Designing a nanobody against a toxin from Propionibacteriales

A binder to this site on a Propionibacteriales toxin has to cover a chemically mixed surface. Its strands and loops set aliphatic and aromatic side chains beside arginines, aspartates and exposed backbone groups. Burying the nonpolar parts is generally favorable, but polar groups buried with them lose their water and need new partners.

The target sequence: MFGSGVDPAGPTSYLGLVTEDPIVAPSALKHGLDEPEILHAYRNPVRIWHLGDGFTMIVGPNQSAIFLEIGYVDGDHVHVIVHAMRAREKFLR

The starting nanobody (VHH): QVQLVESGGGLVQAGGSLRLACIASGRTVSSYNMAWFRQAPGKEREFVAAILAIDGSPYYGESVKGRFTISRDNAKNTVYLQMNRLKPEDTAVYFCAAHAPPYSPGVPPDELDFWGQGTQVTVSS

Modelled complex:
């Protein structure tokens, strides 16, 4: 069955207001961060590294303005967050 | 294409103030998380400040917190960095950067992050 398309995003989607929720893998929870703070940082990167093989590292703040480093990989339809912890100094540079 | 041009750098005495501007063209600054970074000769690049696309919340590096203020003027498509109580340690090239949220279906893949050319700030003692 062909032709069941998804309509292109409108102008408001262009502003990044509509996001698909990522999956938070168990490995991302190893350092004791809560999913809400992980997701806040994921959605608000202030630094991005594209490290190859579908792996991306970002730094972004949680709701308390603490910078987190978040690593994710490409899944079928979503990003899968596999790493999360308070940002090490080398990722604040 | 998004283009970022910094201005407002220069020579200033310690204790003085400067205001940097980052003027964007091609796309609106409100679509991106906007940030300032700086790099002194022989040193690694350092995060200075950011302002988030989603709600305009500002964030600061520890070395500048309380002295610098980031702001955004959407009508002028410009992000500012007000730098007060400048110290010789603030001497650096200051870069403006734009980073798209990870899931931004209206942003082309080749427009996810951009950097300006930089503006020199020199603080004399």
């Amino acid at each position: 069955m062909f032709g069941s398309g998804v309509d292109p995003a409108g102008p408001t989607s262009y502003l990044g207001l509509v996001t698909e929720d990522p999956i938070v893998a168990p490995s991302a929870l190893k350092h004791g961060l809560d999913e809400p703070e992980i997701l806040h940082a994921y959605r608000n990167p202030v630094r991005i590294w594209h490290l190859g093989d579908g792996f991306t590292m970002i730094v972004g703040p949680n709701q308390s303005a603490i910078f987190l480093e978040i690593g994710y990989v490409d899944g079928d339809h979503v990003h899968v967050i596999v790493h999360a912890m308070r940002a090490r100094e080398k990722f604040l540079r | 294409q998004v283009q970022l041009v910094e201005s407002g750098g220069g020579l200033v005495q310690a204790g003085g103030s400067l205001r940097l501007a980052c003027i964007a063209s091609g796309r609106t600054v409100s679509s991106y998380n906007m940030a300032w970074f700086r790099q002194a000769p022989g040193k690694e690049r350092e995060f200075v400040a950011a302002i988030l696309a989603i709600d305009g919340s500002p964030y600061y590096g520890e070395s500048v917190k309380g002295r610098f203020t980031i702001s955004r003027d959407n009508a002028k498509n410009t992000v500012y960095l007000q730098m007060n109580r400048l110290k010789p340690e603030d001497t650096a090239v200051y870069f403006c950067a734009a980073h798209a949220p990870p899931y931004s279906p209206g942003v082309p893949p080749d427009e996810l992050d951009f950097w300006g050319q930089g503006t020199q700030v020199t603080v004399s003692s």

Every structure and every effect on binding described here is computed by a predictive model, not measured. Residues are numbered sequentially along each chain, without an antibody numbering scheme. Each round mutates the reference, the best nanobody up to that point, and is compared with it.

The binder initially uses both its loops and its framework. In the loops, Asn33 and His99 hydrogen-bond to the backbone of target Pro45 and Val46, and Tyr59 covers target Pro61, Ala65 and Phe67. Framework Phe37 lies against target Arg47, while Phe47 forms a backbone hydrogen bond with target Leu92.

1. The mutation P105V replaces a CDR3 proline that has no persistent contact with the target. The predicted effect is strongly negative, and the variant cannot be placed reliably on the toxin. Lost contacts do not explain this; a β-branched valine may suit the shape of the loop poorly. The starting design remains the reference.

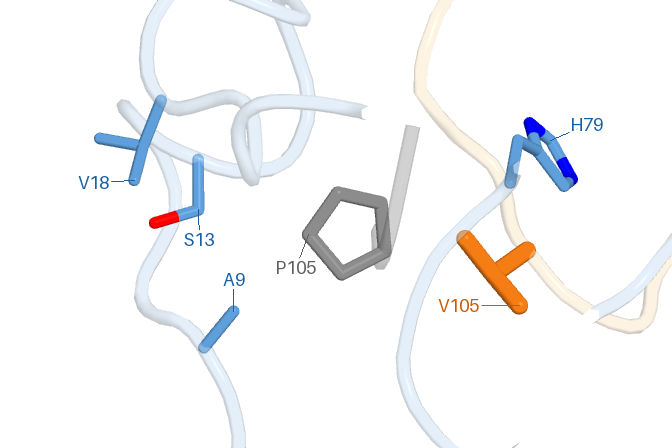
P105V laid onto the earlier design's pose near target Ala9, Ser13, Val18 and His79, with the old side chain gray, the new one orange and target residues blue. Throughout, dashed lines are the polar contacts of just the one model drawn; the text follows the consensus of the predictions, so the two can differ.

2. This round combines I54S in CDR2 with Y103P and V107Y in CDR3. Ile54 grazes target Asn44, Tyr103 rests against target Thr19 and Glu20, and Val107 has no regular partner. The modelled interaction gets stronger, and all three mutations enter the reference. Ser54 hydrogen-bonds to target Asn44, while Pro103 only brushes target Thr19 and His79. Tyr107 meets target Tyr14 and Leu15, and binder Arg27 also reaches that leucine. A hydroxyl is a natural partner for an amide, and proline may stiffen the loop, but the gain belongs to the set.

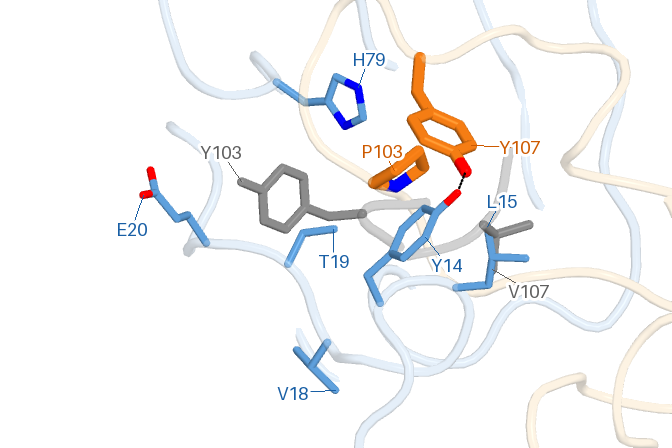
Y103P and V107Y with target Tyr14, Leu15, Val18, Thr19, Glu20 and His79.

3. Next come N33F, G106S and Y107L. Asn33, in CDR1, touches target Asn44 and Pro45 and hydrogen-bonds to the latter's backbone. Gly106 skims target Asp74, and Tyr107 lies on target Tyr14 and Leu15. The result is a large predicted loss, with no dependable model of the complex, and the reference stands. Phenylalanine cannot supply the asparagine's hydrogen bond, a plausible cause, although either CDR3 mutation could contribute.

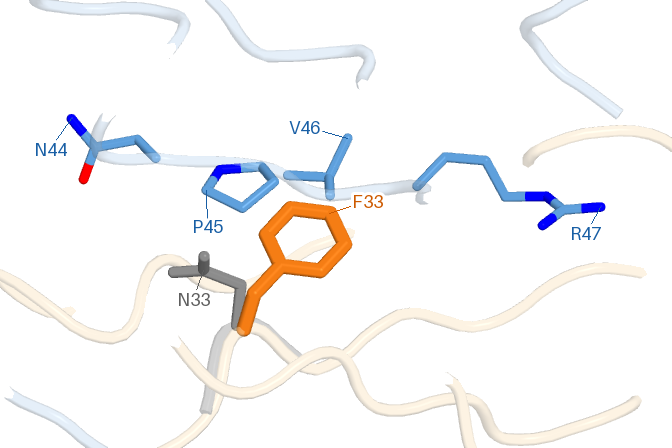
N33F laid onto the earlier design's pose beside target Asn44, Pro45, Val46 and Arg47.

4. Y107M, P109V and L112M all fall in CDR3. Tyr107 contacts target Tyr14 and Leu15, Pro109 leans on target His50, and Leu112 lightly touches target Ile48 and His50. The combination is predicted to weaken binding and is dropped. Met107 meets target Leu17 instead, Val109 stays against target His50, and Met112 sits more firmly on target Ile48 and His50. Elsewhere, binder Arg27 loses target Leu15 and binder Arg45 loses target Arg93. These losses, or a more flexible loop, may outweigh the closer contact at 112.

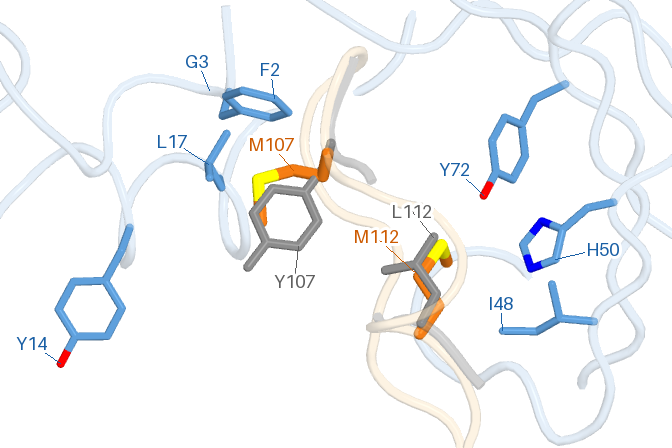
Y107M and L112M with target Phe2, Gly3, Tyr14, Leu17, Ile48, His50 and Tyr72.

5. S31L and N33Y in CDR1 are joined by P101T in CDR3. Ser31 has no lasting contact, Asn33 bonds to the backbone of target Pro45, and Pro101 just reaches target Arg43 and Pro45. The modelled interaction gets much weaker, no binding arrangement is trustworthy, and the reference is unchanged. As in round 3, an aromatic ring has displaced Asn33. This suggests that a small polar residue belongs there, though neither round isolates the position.

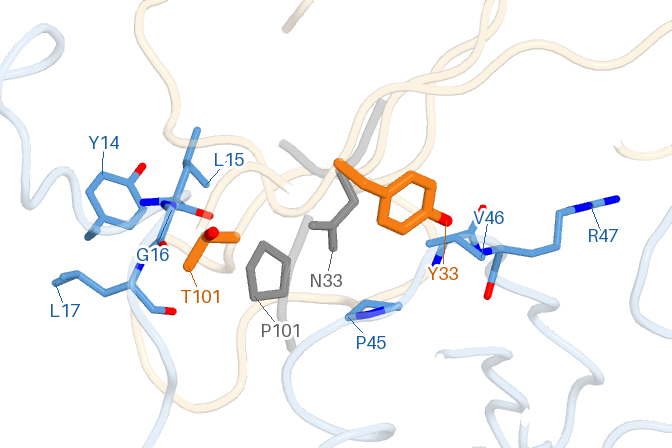
N33Y and P101T laid onto the earlier design's pose, with target Tyr14 through Leu17 and Pro45 through Arg47.

6. H99W changes a CDR3 histidine that lies along target Val46, Arg47 and Ile48 and hydrogen-bonds to the Val46 backbone. A large predicted loss follows, so His99 stays. The variant has no credible placement to inspect, but the indole is probably too bulky for a position so close to the target strand.

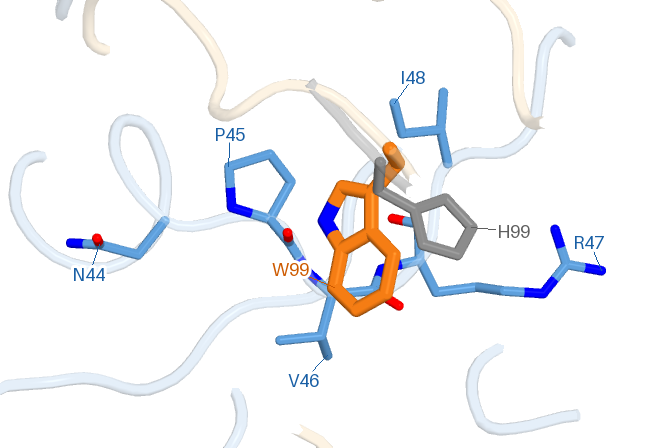
H99W laid onto the earlier design's pose along target Asn44 through Ile48.

7. P103I replaces a proline that is in marginal contact with target Thr19 and His79. The predicted effect is negative, and the proline is retained. Ile103 actually touches more, meeting target Tyr14, Leu17 and Thr19 and hydrogen-bonding through its backbone to target His79. However, binder Arg45 parts from target Arg93. Proline's restraint on the loop may be worth more than the added local contact.

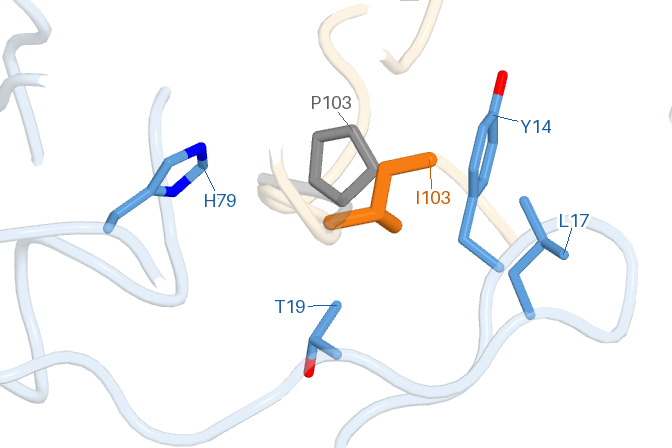
P103I with target Tyr14, Leu17, Thr19 and His79.

8. The mutations here are Y32S, S104V and D113Y. Tyr32, in CDR1, brushes target Leu15. In CDR3, Ser104 grazes target Thr19 and His79, while Asp113 touches target Ile48 and hydrogen-bonds to target His50. Together they are predicted to weaken binding greatly, leaving the docking uncertain, and none is kept. Exchanging the small carboxylate at 113 for a large ring could crowd the strand, but the three effects cannot be separated.

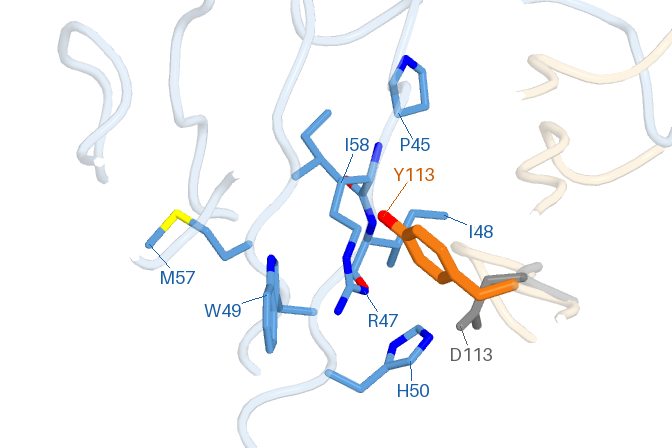
D113Y laid onto the earlier design's pose, with target Pro45, Arg47 through His50, Met57 and Ile58.

9. S54Q and Y59E alter CDR2, and P105A alters CDR3. Ser54 hydrogen-bonds to target Asn44, and Tyr59 covers target Pro61, Ala65 and Phe67. In this reference, Pro105 nestles against target Asp74, His77, Val78 and His79. The predicted effect is strongly negative, with no well-defined complex, so the reference holds. Y59E is a likely contributor, because it offers a charge to a nonpolar patch, but it is not tested alone.

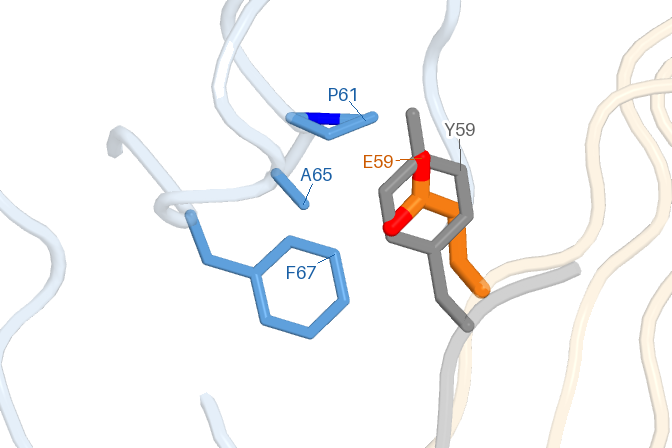
Y59E with target Pro61, Ala65 and Phe67.

10. H99I removes the histidine that runs along target Val46, Arg47 and Ile48 and bonds to the Val46 backbone. The mutation is predicted to strengthen binding and joins the reference. Ile99 rests on target Pro45 and Val46, and the nanobody settles into a different position. Binder Leu112 closes onto target Ile48, while binder Arg27 leaves target Leu15 and binder Asp113 gives up its hydrogen bond to target His50. The histidine's own hydrogen bond thus appears dispensable. Taken with round 6, this suggests that the position suits a compact aliphatic group matching its nonpolar neighbors.

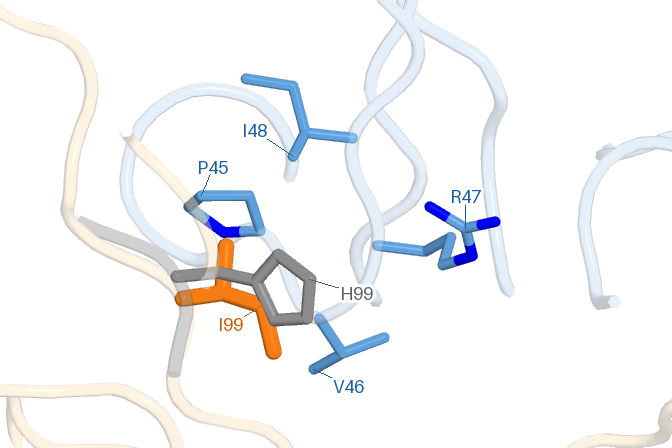
H99I with target Pro45, Val46, Arg47 and Ile48.

11. L52S shortens a CDR2 leucine that lies against target Asn44. The modelled interaction becomes far weaker, and Leu52 is retained. Ser52 does hydrogen-bond to target Asn44, but the binder moves and its Asp113 loses touch with target Ile48. The leucine's bulk probably helps seat the nanobody in a way that a hydrogen bond cannot replace.

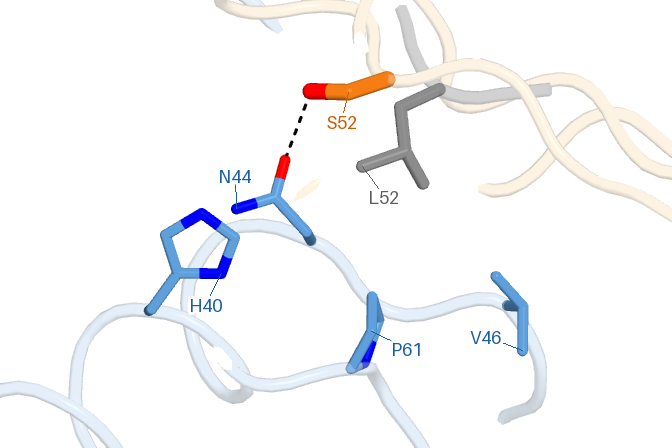
L52S with target His40, Asn44, Val46 and Pro61.

12. P102W, P103F and L112M are made together in CDR3. Pro102 sits against target Tyr42 and Pro45, the backbone of Pro103 now hydrogen-bonds to target His79, and Leu112 contacts target Ile48 and His50. The predicted loss is large, the binding geometry is unresolved, and the set is discarded. Turning adjacent prolines into large aromatics both frees the backbone and adds bulk, either of which might distort the loop. The share due to L112M is unknown.

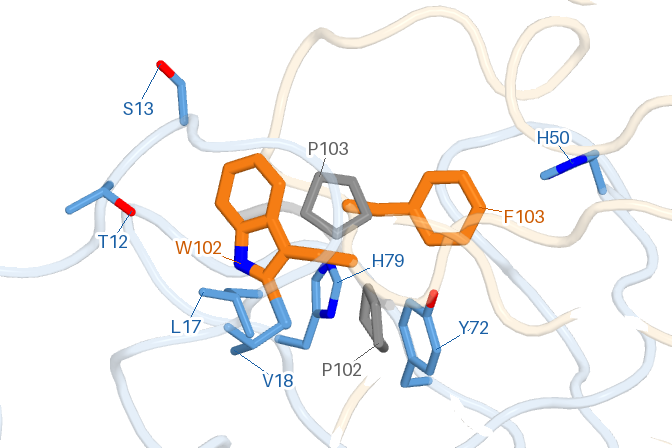
P102W and P103F with target Thr12, Ser13, Leu17, Val18, His50, Tyr72 and His79.

13. Y107L is tried alone, at a tyrosine that by now only skims target Val6. Predicted binding is essentially unchanged, and the reference keeps Tyr107. Leu107 finds no consistent partner. With the nanobody in its present position, the aromatic ring seems to contribute little, whatever it offered in round 2.

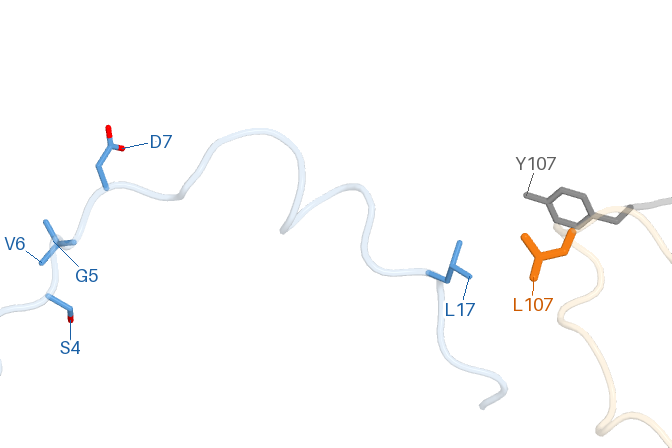
Y107L with target Ser4, Gly5, Val6, Asp7 and Leu17.

14. P109K changes a CDR3 proline that no longer has a stable contact with the target. The result is a predicted gain, and Lys109 is carried forward. Its side chain forms a salt bridge with target Asp74, and its backbone hydrogen-bonds to target His50. Lysine brings length, a complementary charge and a backbone NH that proline lacks. The valine in round 4 could not have formed this salt bridge, which is a likely source of the gain.

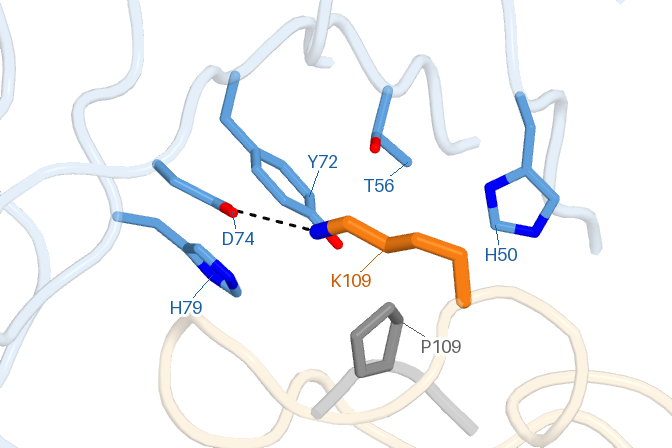
P109K, with the old binder laid onto the new pose, near target His50, Thr56, Tyr72, Asp74 and His79.

15. P105S replaces the proline lying against target Asp74, His77, Val78 and His79. The predicted effect is neutral, and Pro105 remains in the reference. Ser105 preserves the contacts with target Asp74, His77 and Val78 and hydrogen-bonds to the backbone of target Gly75. The backbone of binder Gly106 also bonds to target Asp74. These polar contacts may offset the loss of the ring. Proline is therefore not essential here, although the valine of round 1, tested in a different background, fares much worse.

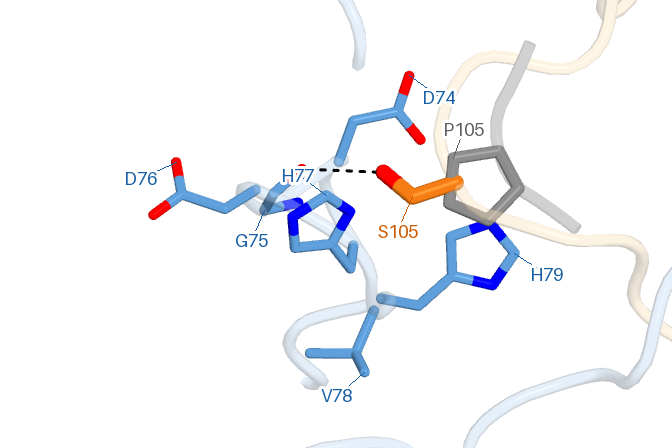
P105S with target Asp74 through His79.

16. Y32D changes a CDR1 tyrosine that lightly touches target Asp7. The modelled interaction gets weaker, and the tyrosine stays. Asp32 makes no sustained contact. Its negative charge may be repelled by target Asp7, or the missing ring may have supported the binder's own loops.

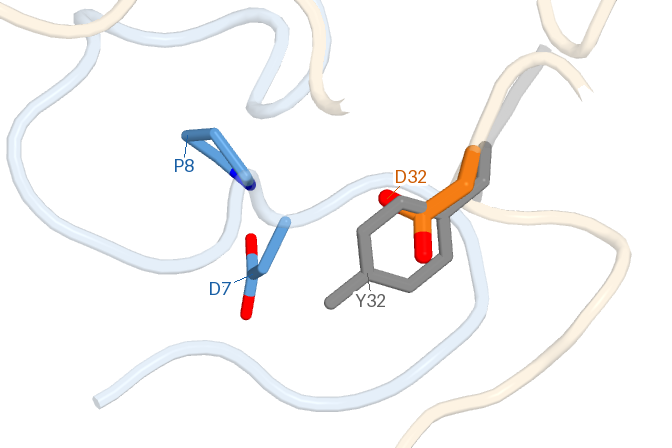
Y32D with target Asp7 and Pro8.

The best design overall is the reference established in round 14, carrying I54S, H99I, Y103P, V107Y and P109K. It is predicted to bind far more strongly than the starting nanobody, and its interface is modelled with confidence.

The final sequence: QVQLVESGGGLVQAGGSLRLACIASGRTVSSYNMAWFRQAPGKEREFVAAILASDGSPYYGESVKGRFTISRDNAKNTVYLQMNRLKPEDTAVYFCAAIAPPPSPGYPKDELDFWGQGTQVTVSS

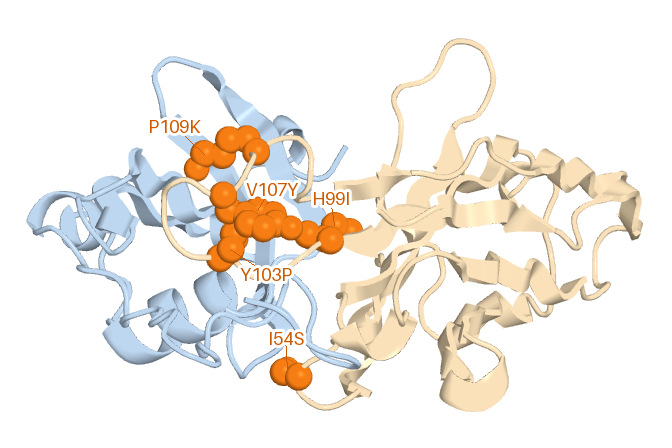
The whole final complex, with the target pale blue, the binder pale orange and the side chains that differ from the start as orange spheres.

The predictions favor a binder that covers target Pro45, Val46 and Ile48 with a compact aliphatic side chain such as Ile99, and reaches target Asp74 with a long cation such as Lys109. Beside target Asn44 they favor the nonpolar bulk of Leu52. These preferences rest on single mutations, as do those for Pro103 over isoleucine and Tyr32 over aspartate. In the later designs, binder position 105 accepts proline or serine, and 107 accepts tyrosine or leucine.

Less directly supported are small polar residues at binder 33 and 54, bonding to the target Pro45 backbone and target Asn44, and an aromatic at 59 over target Pro61, Ala65 and Phe67. Binder Pro102 covers target Tyr42, Arg43 and Pro45, Leu112 covers target Ile48 and His50, and Ser31 hydrogen-bonds to target Asp7. The framework, never mutated here, completes the interface: Phe37 and Trp115 lie against target Arg47, Phe47 meets target Phe67 and Leu92, and Glu44 forms a salt bridge with target Arg93.

The predictions argue against tryptophan at binder 99, serine at 52, aspartate at 32 and, at least in the starting design, valine at 105. More tentatively, they discourage aromatics at 33, a negative charge at 59 and large rings in place of the prolines at 102 and 103. An added hydrogen bond is favored only when the binder stays well seated on the rest of the site.